Scientist: The target is the bacterial sulfur carrier protein ThiS: MNISINGEAREFDAPLTLLDLINLLELKGKRIAIEQNGEIVPKSQHGTTFLNEGDVLEMVVAVGGG

The starting antibody Fv is: VH: QVQLVQSGAEVKKPGSSVKVSCKASGYTSSGPGIHWVRQAPGQGLEWMGIITPISGYTYYNQRFKGRVTITADESTSTAYMELSSLRSEDTAVYYCARKPIWGRGLLYWGQGTLVTVSS VL: DIVMTQTPLSLSVTPGQPASISCRSSQSLVSSDGKSNLHWYLQKPGQSPQLLIYKVSNRASGVPDRFSGSGSGTDFTLKISRVEAEDVGVYYCMQTLQNPLTFGQGTKLEIK

Predicted complex (target, then binder):
């Protein structure tokens, strides 16, 4: 399965959820804003939102002031 | 580095089930999905299915629908493939395999587990 | 399911001579990034499969440059510029465009 993340093409297994992707990218526990094909996906839906062939993701990691 | 270590060879009777384990190490997280591939003696490679370790979602090759169950135990970094209602045609070497994190075909393979089904 | 067809199924080569293996898919393997999701494996006698080439033409780490891949869409070729004794085994193409993942039937390479 091929998807675009912040303009870069990446190949991943299928099936894959947004939560799986966050874990693979080692972003678990960080504040992340995700837009999938132009639609914001709330954090509560990451574990049940599947990626599909050709998806375009915009992912922004917030750098928190500690 | 990344290693996949499988359980040992098994001899089974027709109609029974077998459960093969695959312990993964070398990833800082749960890692990519774990695939299962088999190879009957003198035959080619046949993809059986996959499990995603975090979410636990599976996809099975329809040729095995109803007979294959893939599970994972995240706490031990171990995946399992169970094949039920065994037939002599299920005699094969069973492999687990994984892609690298950045997606480049199945780079990492277990050593294989021979399952022999005989009466 | 995407059917992968390899030719030849068996190949006997004099050491030092070139070898070529073809792989055809029943449908295009071009993904959304414009590249084809086609990979090549070698299974040496008694061993697990090992990745040789990923995404048509990219050599995996440690694979000698005498191995090269080419093609796009539905027609792909693996070439060995000079066959060596260590190249003996069965070569498989595999697609990762869609589930189920599928392999070609294999091409057995032997030394003549």
């Amino acid at each position: 399965m091929n998807i675009s993340i912040n303009g870069e093409a990446r190949e991943f297994d299928a099936p894959l959820t947004l939560l799986d992707l966050i874990n693979l990218l080692e972003l678990k526990g960080k504040r992340i804003a995700i837009e999938q094909n132009g639609e914001i996906v709330p954090k509560s839906q990451h574990g049940t939102t599947f990626l599909n062939e050709g998806d375009v993701l915009e992912m922004v990691v917030a750098v928190g002031g500690g | 580095q990344v290693q996949l270590v499988q359980s040992g060879a098994e001899v089974k009777k027709p109609g029974s089930s077998v459960k093969v384990s695959c312990k993964a190490s070398g990833y800082t997280s749960s890692g990519p999905g774990i695939h299962w591939v088999r190879q009957a003696p003198g035959q080619g490679l046949e993809w059986m299915g996959i499990i995603t370790p975090i979410s636990g979602y599976t996809y099975y090759n329809q040729r095995f629908k109803g007979r294959v169950t893939i599970t994972a135990d995240e706490s031990t970094s171990t995946a399992y493939m169970e094949l039920s209602s065994l037939r002599s045609e299920d005699t094969a070497v069973y492999y687990c395999a994984r892609k690298p994190i950045w997606g480049r075909g199945l780079l990492y393979w277990g050593q294989g587990t021979l399952v022999t089904v005989s009466s | 399911d995407i059917v992968m067809t390899q030719t030849p199924l068996s190949l006997s080569v004099t050491p030092g001579q070139p070898a070529s293996i073809s792989c055809r898919s029943s449908q295009s393997l071009v993904s959304s990034d414009g590249k084809s999701n086609l990979h090549w494996y070698l299974q040496k006698p008694g061993q697990s499969p090992q990745l040789l080439i990923y995404k048509v033409s990219n050599r995996a780490s440690g694979v000698p440059d005498r191995f090269s891949g080419s093609g796009s869409g539905t027609d792909f070729t693996l070439k060995i510029s000079r066959v060596e004794a260590e190249d003996v085994g069965v070569y498989y193409c595999m697609q990762t465009l869609q589930n189920p993942l599928t392999f070609g039937q294999g091409t057995k390479l032997e030394i003549k």

Where do they meet?

Colleague: Around an acidic patch. Heavy K99 forms salt bridges with target E11 and D13, while heavy CDR2 lies along P15 and D20 and light CDR1 meets N2. Numbering is sequential along each chain, and residues not marked heavy or light are the target's. All structures and outcomes here are computed predictions, not measurements.

Scientist: With the start as the current lead, what does heavy G103Y/light N37I do?

Colleague: It ranks far worse. Heavy G103 sat at the edge of E11 and light N37 hydrogen-bonded to N2. The design has no reliable pose, so crowding by tyrosine and loss of that bond are only possible explanations.

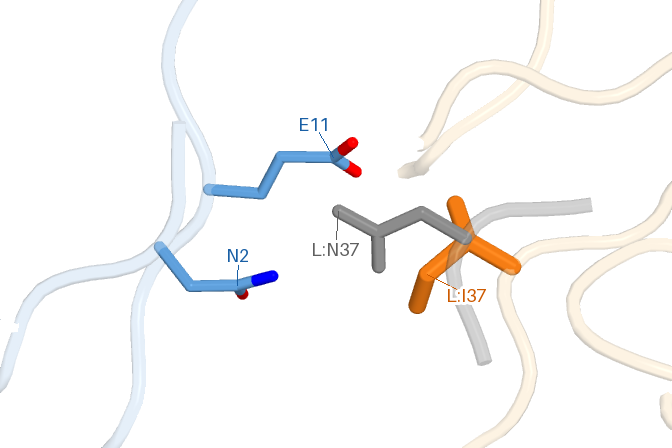
Light N37I near target N2 and E11, with the old side chain gray, the new one orange and target residues blue. Each close-up shows one of several predicted models, with close polar atoms joined by dashes; the text counts only contacts that most of the models share.

Scientist: And heavy I50R/Y59V?

Colleague: That is predicted to be very harmful. Heavy I50 rested against D13, and heavy Y59 grazed P15. Arginine might seem suited to aspartate, but may not fit here; no dependable pose shows which mutation matters.

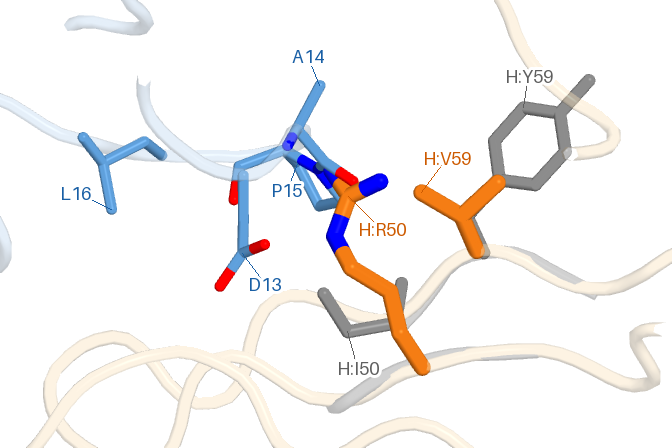
Heavy I50R/Y59V laid onto the earlier pose, with target D13, A14, P15 and L16.

Scientist: What about light S31Y/S32Y?

Colleague: It ranks worse. Both serines hydrogen-bonded to N2, and light S32 also to E53. The rings may be too bulky together, though their placement is uncertain.

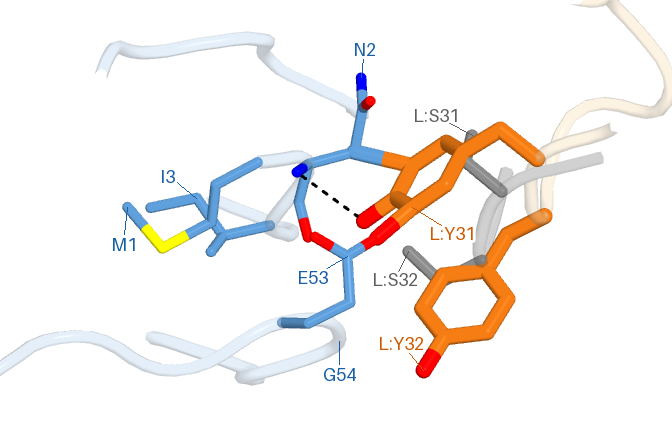
Light S31Y/S32Y with target M1, N2, I3, E53 and G54.

Scientist: How does heavy S30H/Y59L fare?

Colleague: Worse than the current lead. The original residues only brushed N23 and P15, respectively, and no clear pose emerges, so contacts don't explain it.

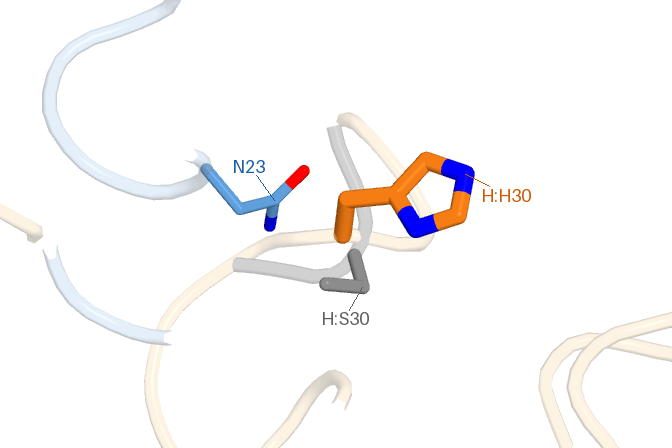
Heavy S30H with target N23.

Scientist: And heavy T58L/light D33L?

Colleague: The pair is predicted to be harmless, but isn't kept. Light L33 trades a hydrogen bond to N2 for packing against N2, I3, S4, A9 and G54, while heavy L58 has no stable contact. The pose shifts, and heavy CDR2 gains some contacts and loses others, so the effects may cancel.

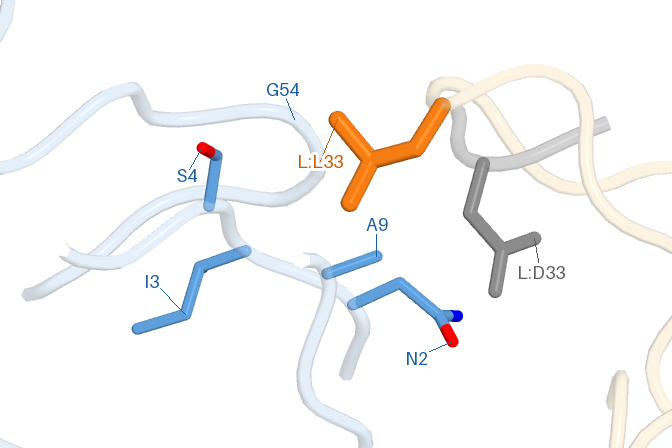
Light D33L with target N2, I3, S4, A9 and G54.

Scientist: What comes of heavy T28S/T58S?

Colleague: It ranks about the same, so the start remains the current lead. These threonines only skimmed E26 and P15, and serine is a conservative replacement. Heavy Y57 stops packing against P15, and light K55 against E11, at no apparent net cost.

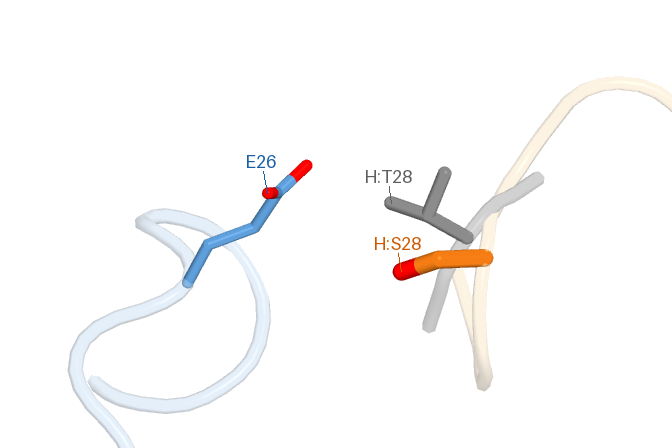
Heavy T28S with target E26.

Scientist: What about heavy I101Y/W102E?

Colleague: It ranks better and becomes the current lead. In CDR3, heavy I101 grazed F12 and L24, and heavy W102 lay against R10 and L25. Neither replacement holds a stable contact, and others disappear elsewhere, including heavy P32 against L24. The contacts leave this gain unexplained.

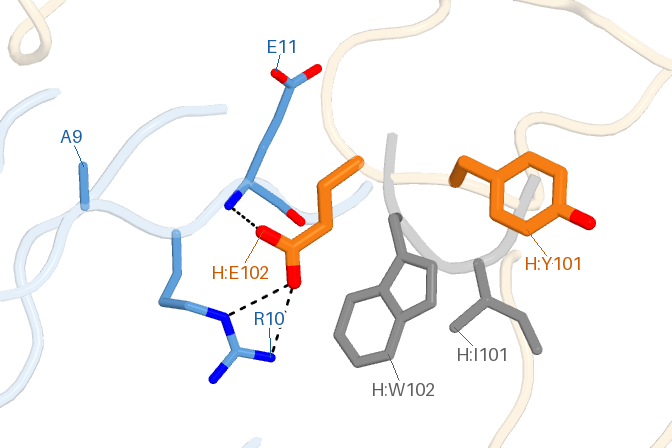
Heavy I101Y/W102E with target A9, R10 and E11, the old binder laid onto the new pose.

Scientist: And heavy Y57N/K99V?

Colleague: The prediction is that it's very harmful. Heavy Y57 covered P15, T17 and F50, and heavy K99 paired with E11 and D13. Removing a positive charge from that acidic patch is a likely cause, but the pose is unresolved and neither mutation is isolated.

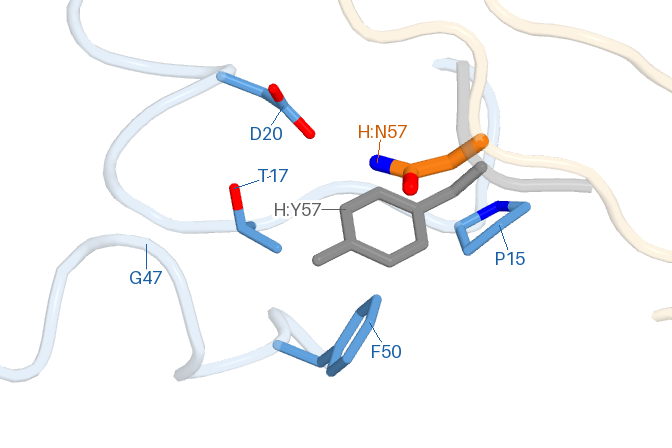
Heavy Y57N laid onto the earlier pose, with target P15, T17, D20 and F50.

Scientist: How about heavy G31A/Y57Q?

Colleague: It is predicted to be helpful, and both mutations carry forward. Heavy A31 brushes L24 as glycine did, while heavy Q57 keeps P15 and F50 but releases T17. An aromatic ring therefore seems unnecessary there, though the source of the gain is unclear.

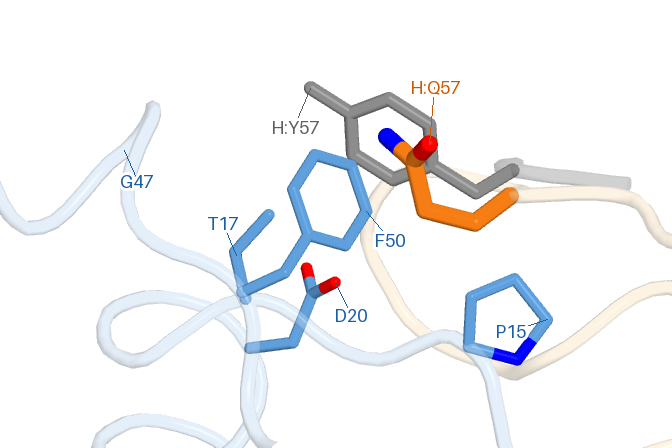
Heavy Y57Q with target P15, T17, D20 and F50.

Scientist: What does heavy H35N/G103Y do?

Colleague: It ranks far worse, without a trustworthy pose. Heavy H35 hydrogen-bonded to D13, which the shorter asparagine may not reach. Both designs containing heavy G103Y fare badly, suggesting little room beside E11, although each carries another mutation.

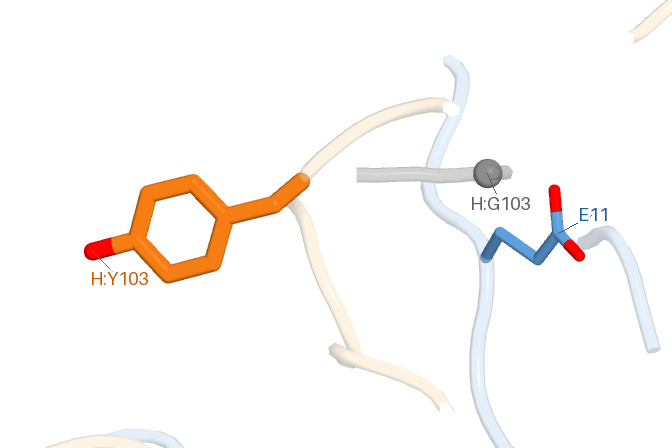
Heavy G103Y laid onto the earlier pose, with target E11.

Scientist: And light D33K/N99I?

Colleague: Far worse than the current lead. Light D33 lightly touched N2 and A9, and light N99 hydrogen-bonded to the A14 backbone, which isoleucine's side chain cannot do. With no settled pose, the charge reversal is also a suspect.

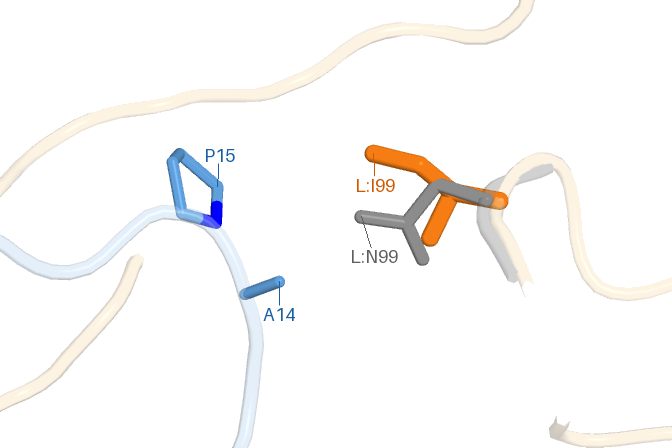
Light N99I laid onto the earlier pose, with target A14 and P15.

Scientist: What about heavy A31W/light L97H?

Colleague: That pair is predicted to be very harmful. Heavy A31 only just reached L24, as light L97 did E53. Such slight contacts don't account for the drop, and the design cannot be placed reliably.

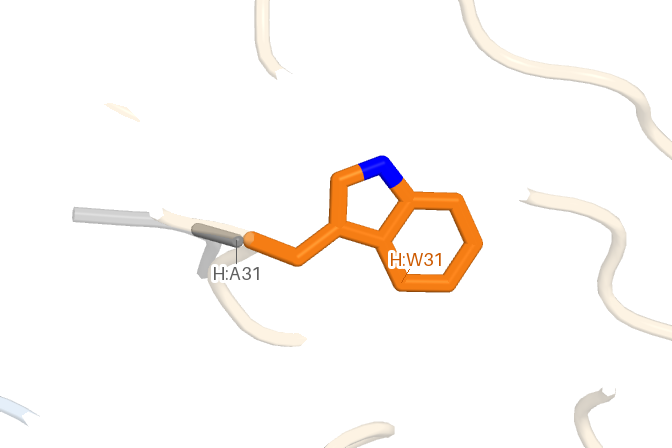
Heavy A31W laid onto the earlier pose, with no target residue close enough to draw.

Scientist: How does light K55R/L97Y rank?

Colleague: Far worse. The salt bridge from light K55 to E11 is gone, and arginine merely grazes N2. Light Y97 stays at the margin of E53. Elsewhere, heavy G103 and light N37 gain hydrogen bonds while light S32 loses its bond to N2. Charge alone may not suffice at light position 55, though the tyrosine could contribute.

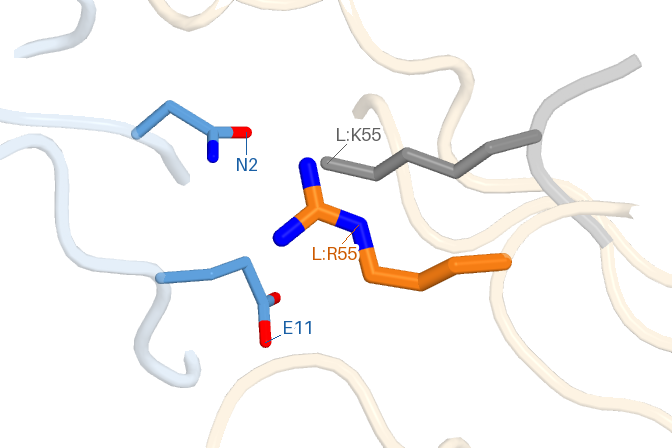
Light K55R with target N2 and E11.

Scientist: And light S32I?

Colleague: It ranks better and joins the current lead. Serine's hydrogen bond to the N2 backbone gives way to isoleucine packing against I3, S4 and G54. As a lone mutation it earns the credit, probably because a branched hydrophobic side chain fits this strand and its neighbouring loop. Tyrosine here ranked worse, but it is bulkier and came with light S31Y.

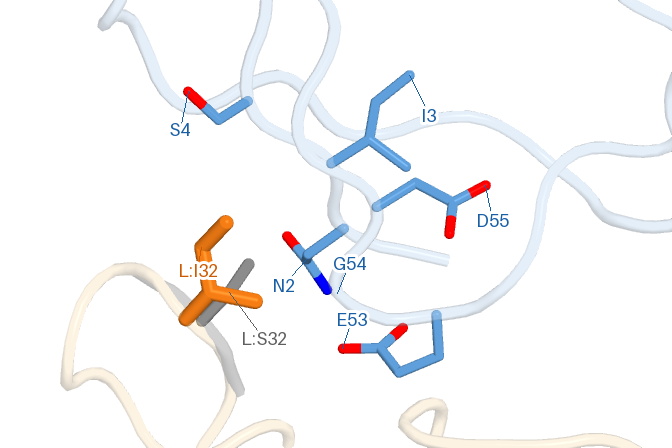
Light S32I with target N2, I3, S4, E53 and G54.

Scientist: What does heavy S55H do?

Colleague: It is predicted to be harmless, leaving the current lead unchanged. Histidine still hydrogen-bonds to D20 and adds packing on L19 and D20, while heavy Y59 settles against P15. Its backbone no longer bonds to D20, perhaps offsetting those gains.

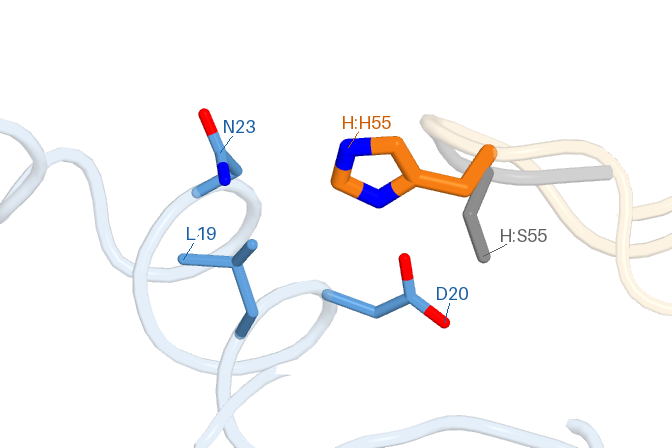
Heavy S55H with target L19, D20 and N23.

Scientist: And heavy T58W?

Colleague: It ranks far worse. Tryptophan skims P15 just as threonine did, but heavy T52 loses its packing against D13, A14 and P15. Since designs with leucine or serine here held level, the much larger ring may disturb the loop.

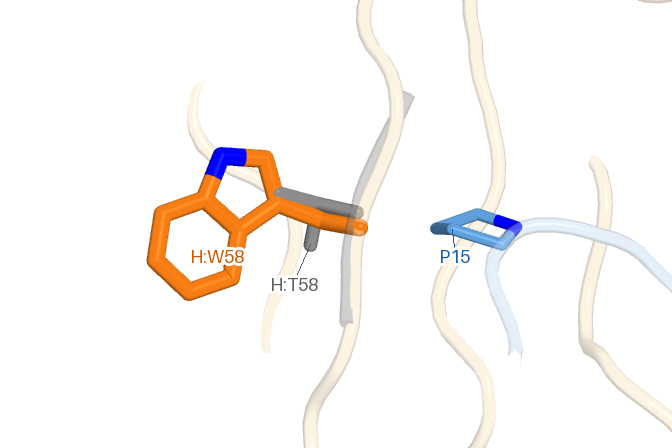
Heavy T58W with target P15.

Scientist: What about light L97K?

Colleague: It ranks about the same and isn't kept. Lysine rests against E53 as leucine does in the current lead, with no salt bridge despite the opposite charges.

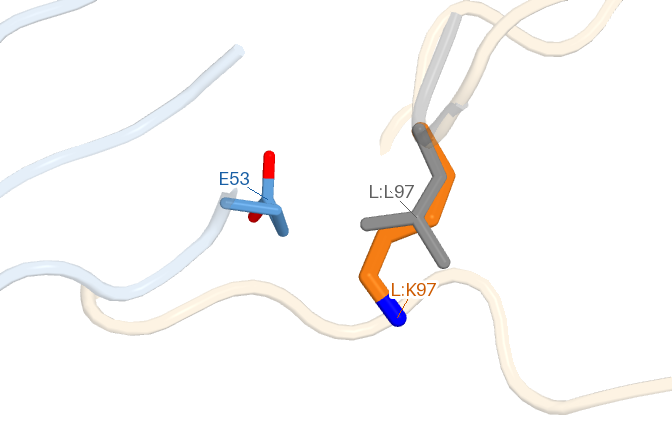
Light L97K with target E53.

Scientist: Which design is best overall?

Colleague: The one carrying heavy G31A/Y57Q/I101Y/W102E and light S32I. It ranks far better than the start, with a confidently predicted interface in which heavy Y101 now lies against F12 and L24. Its sequence is: VH: QVQLVQSGAEVKKPGSSVKVSCKASGYTSSAPGIHWVRQAPGQGLEWMGIITPISGQTYYNQRFKGRVTITADESTSTAYMELSSLRSEDTAVYYCARKPYEGRGLLYWGQGTLVTVSS VL: DIVMTQTPLSLSVTPGQPASISCRSSQSLVSIDGKSNLHWYLQKPGQSPQLLIYKVSNRASGVPDRFSGSGSGTDFTLKISRVEAEDVGVYYCMQTLQNPLTFGQGTKLEIK

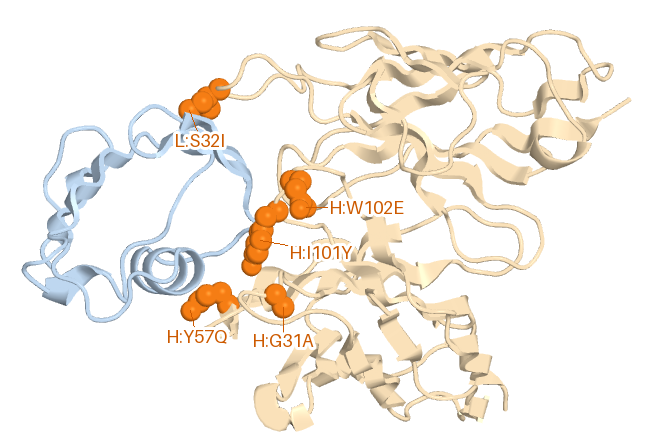
The final complex, with the target pale blue, the binder pale orange and side chains that differ from the start as orange spheres.

Scientist: So what does this target want from a binder?

Colleague: The predictions favor lysines at heavy 99 and light 55 for the acidic patch, with heavy H35 and the heavy G33 backbone hydrogen-bonding to D13 and heavy I50 packed beside it. Around that, they favor polar partners: heavy T52 for the P15 backbone, serine or histidine at heavy 55 for D20, light N37 for N2 and light N99 for the A14 backbone.

Hydrophobic packing flanks this centre, with heavy I54 and heavy Y101 against L24, and light I32, the only gain traced to one mutation, against I3 and S4. Glutamine suffices at heavy 57.

They argue against tryptophan at heavy 58. Less certainly, because those mutations came in pairs, they disfavor bulk at heavy 103 and replacing the lysines, heavy H35 or those light-chain asparagines. Extra contacts alone do not guarantee a better rank.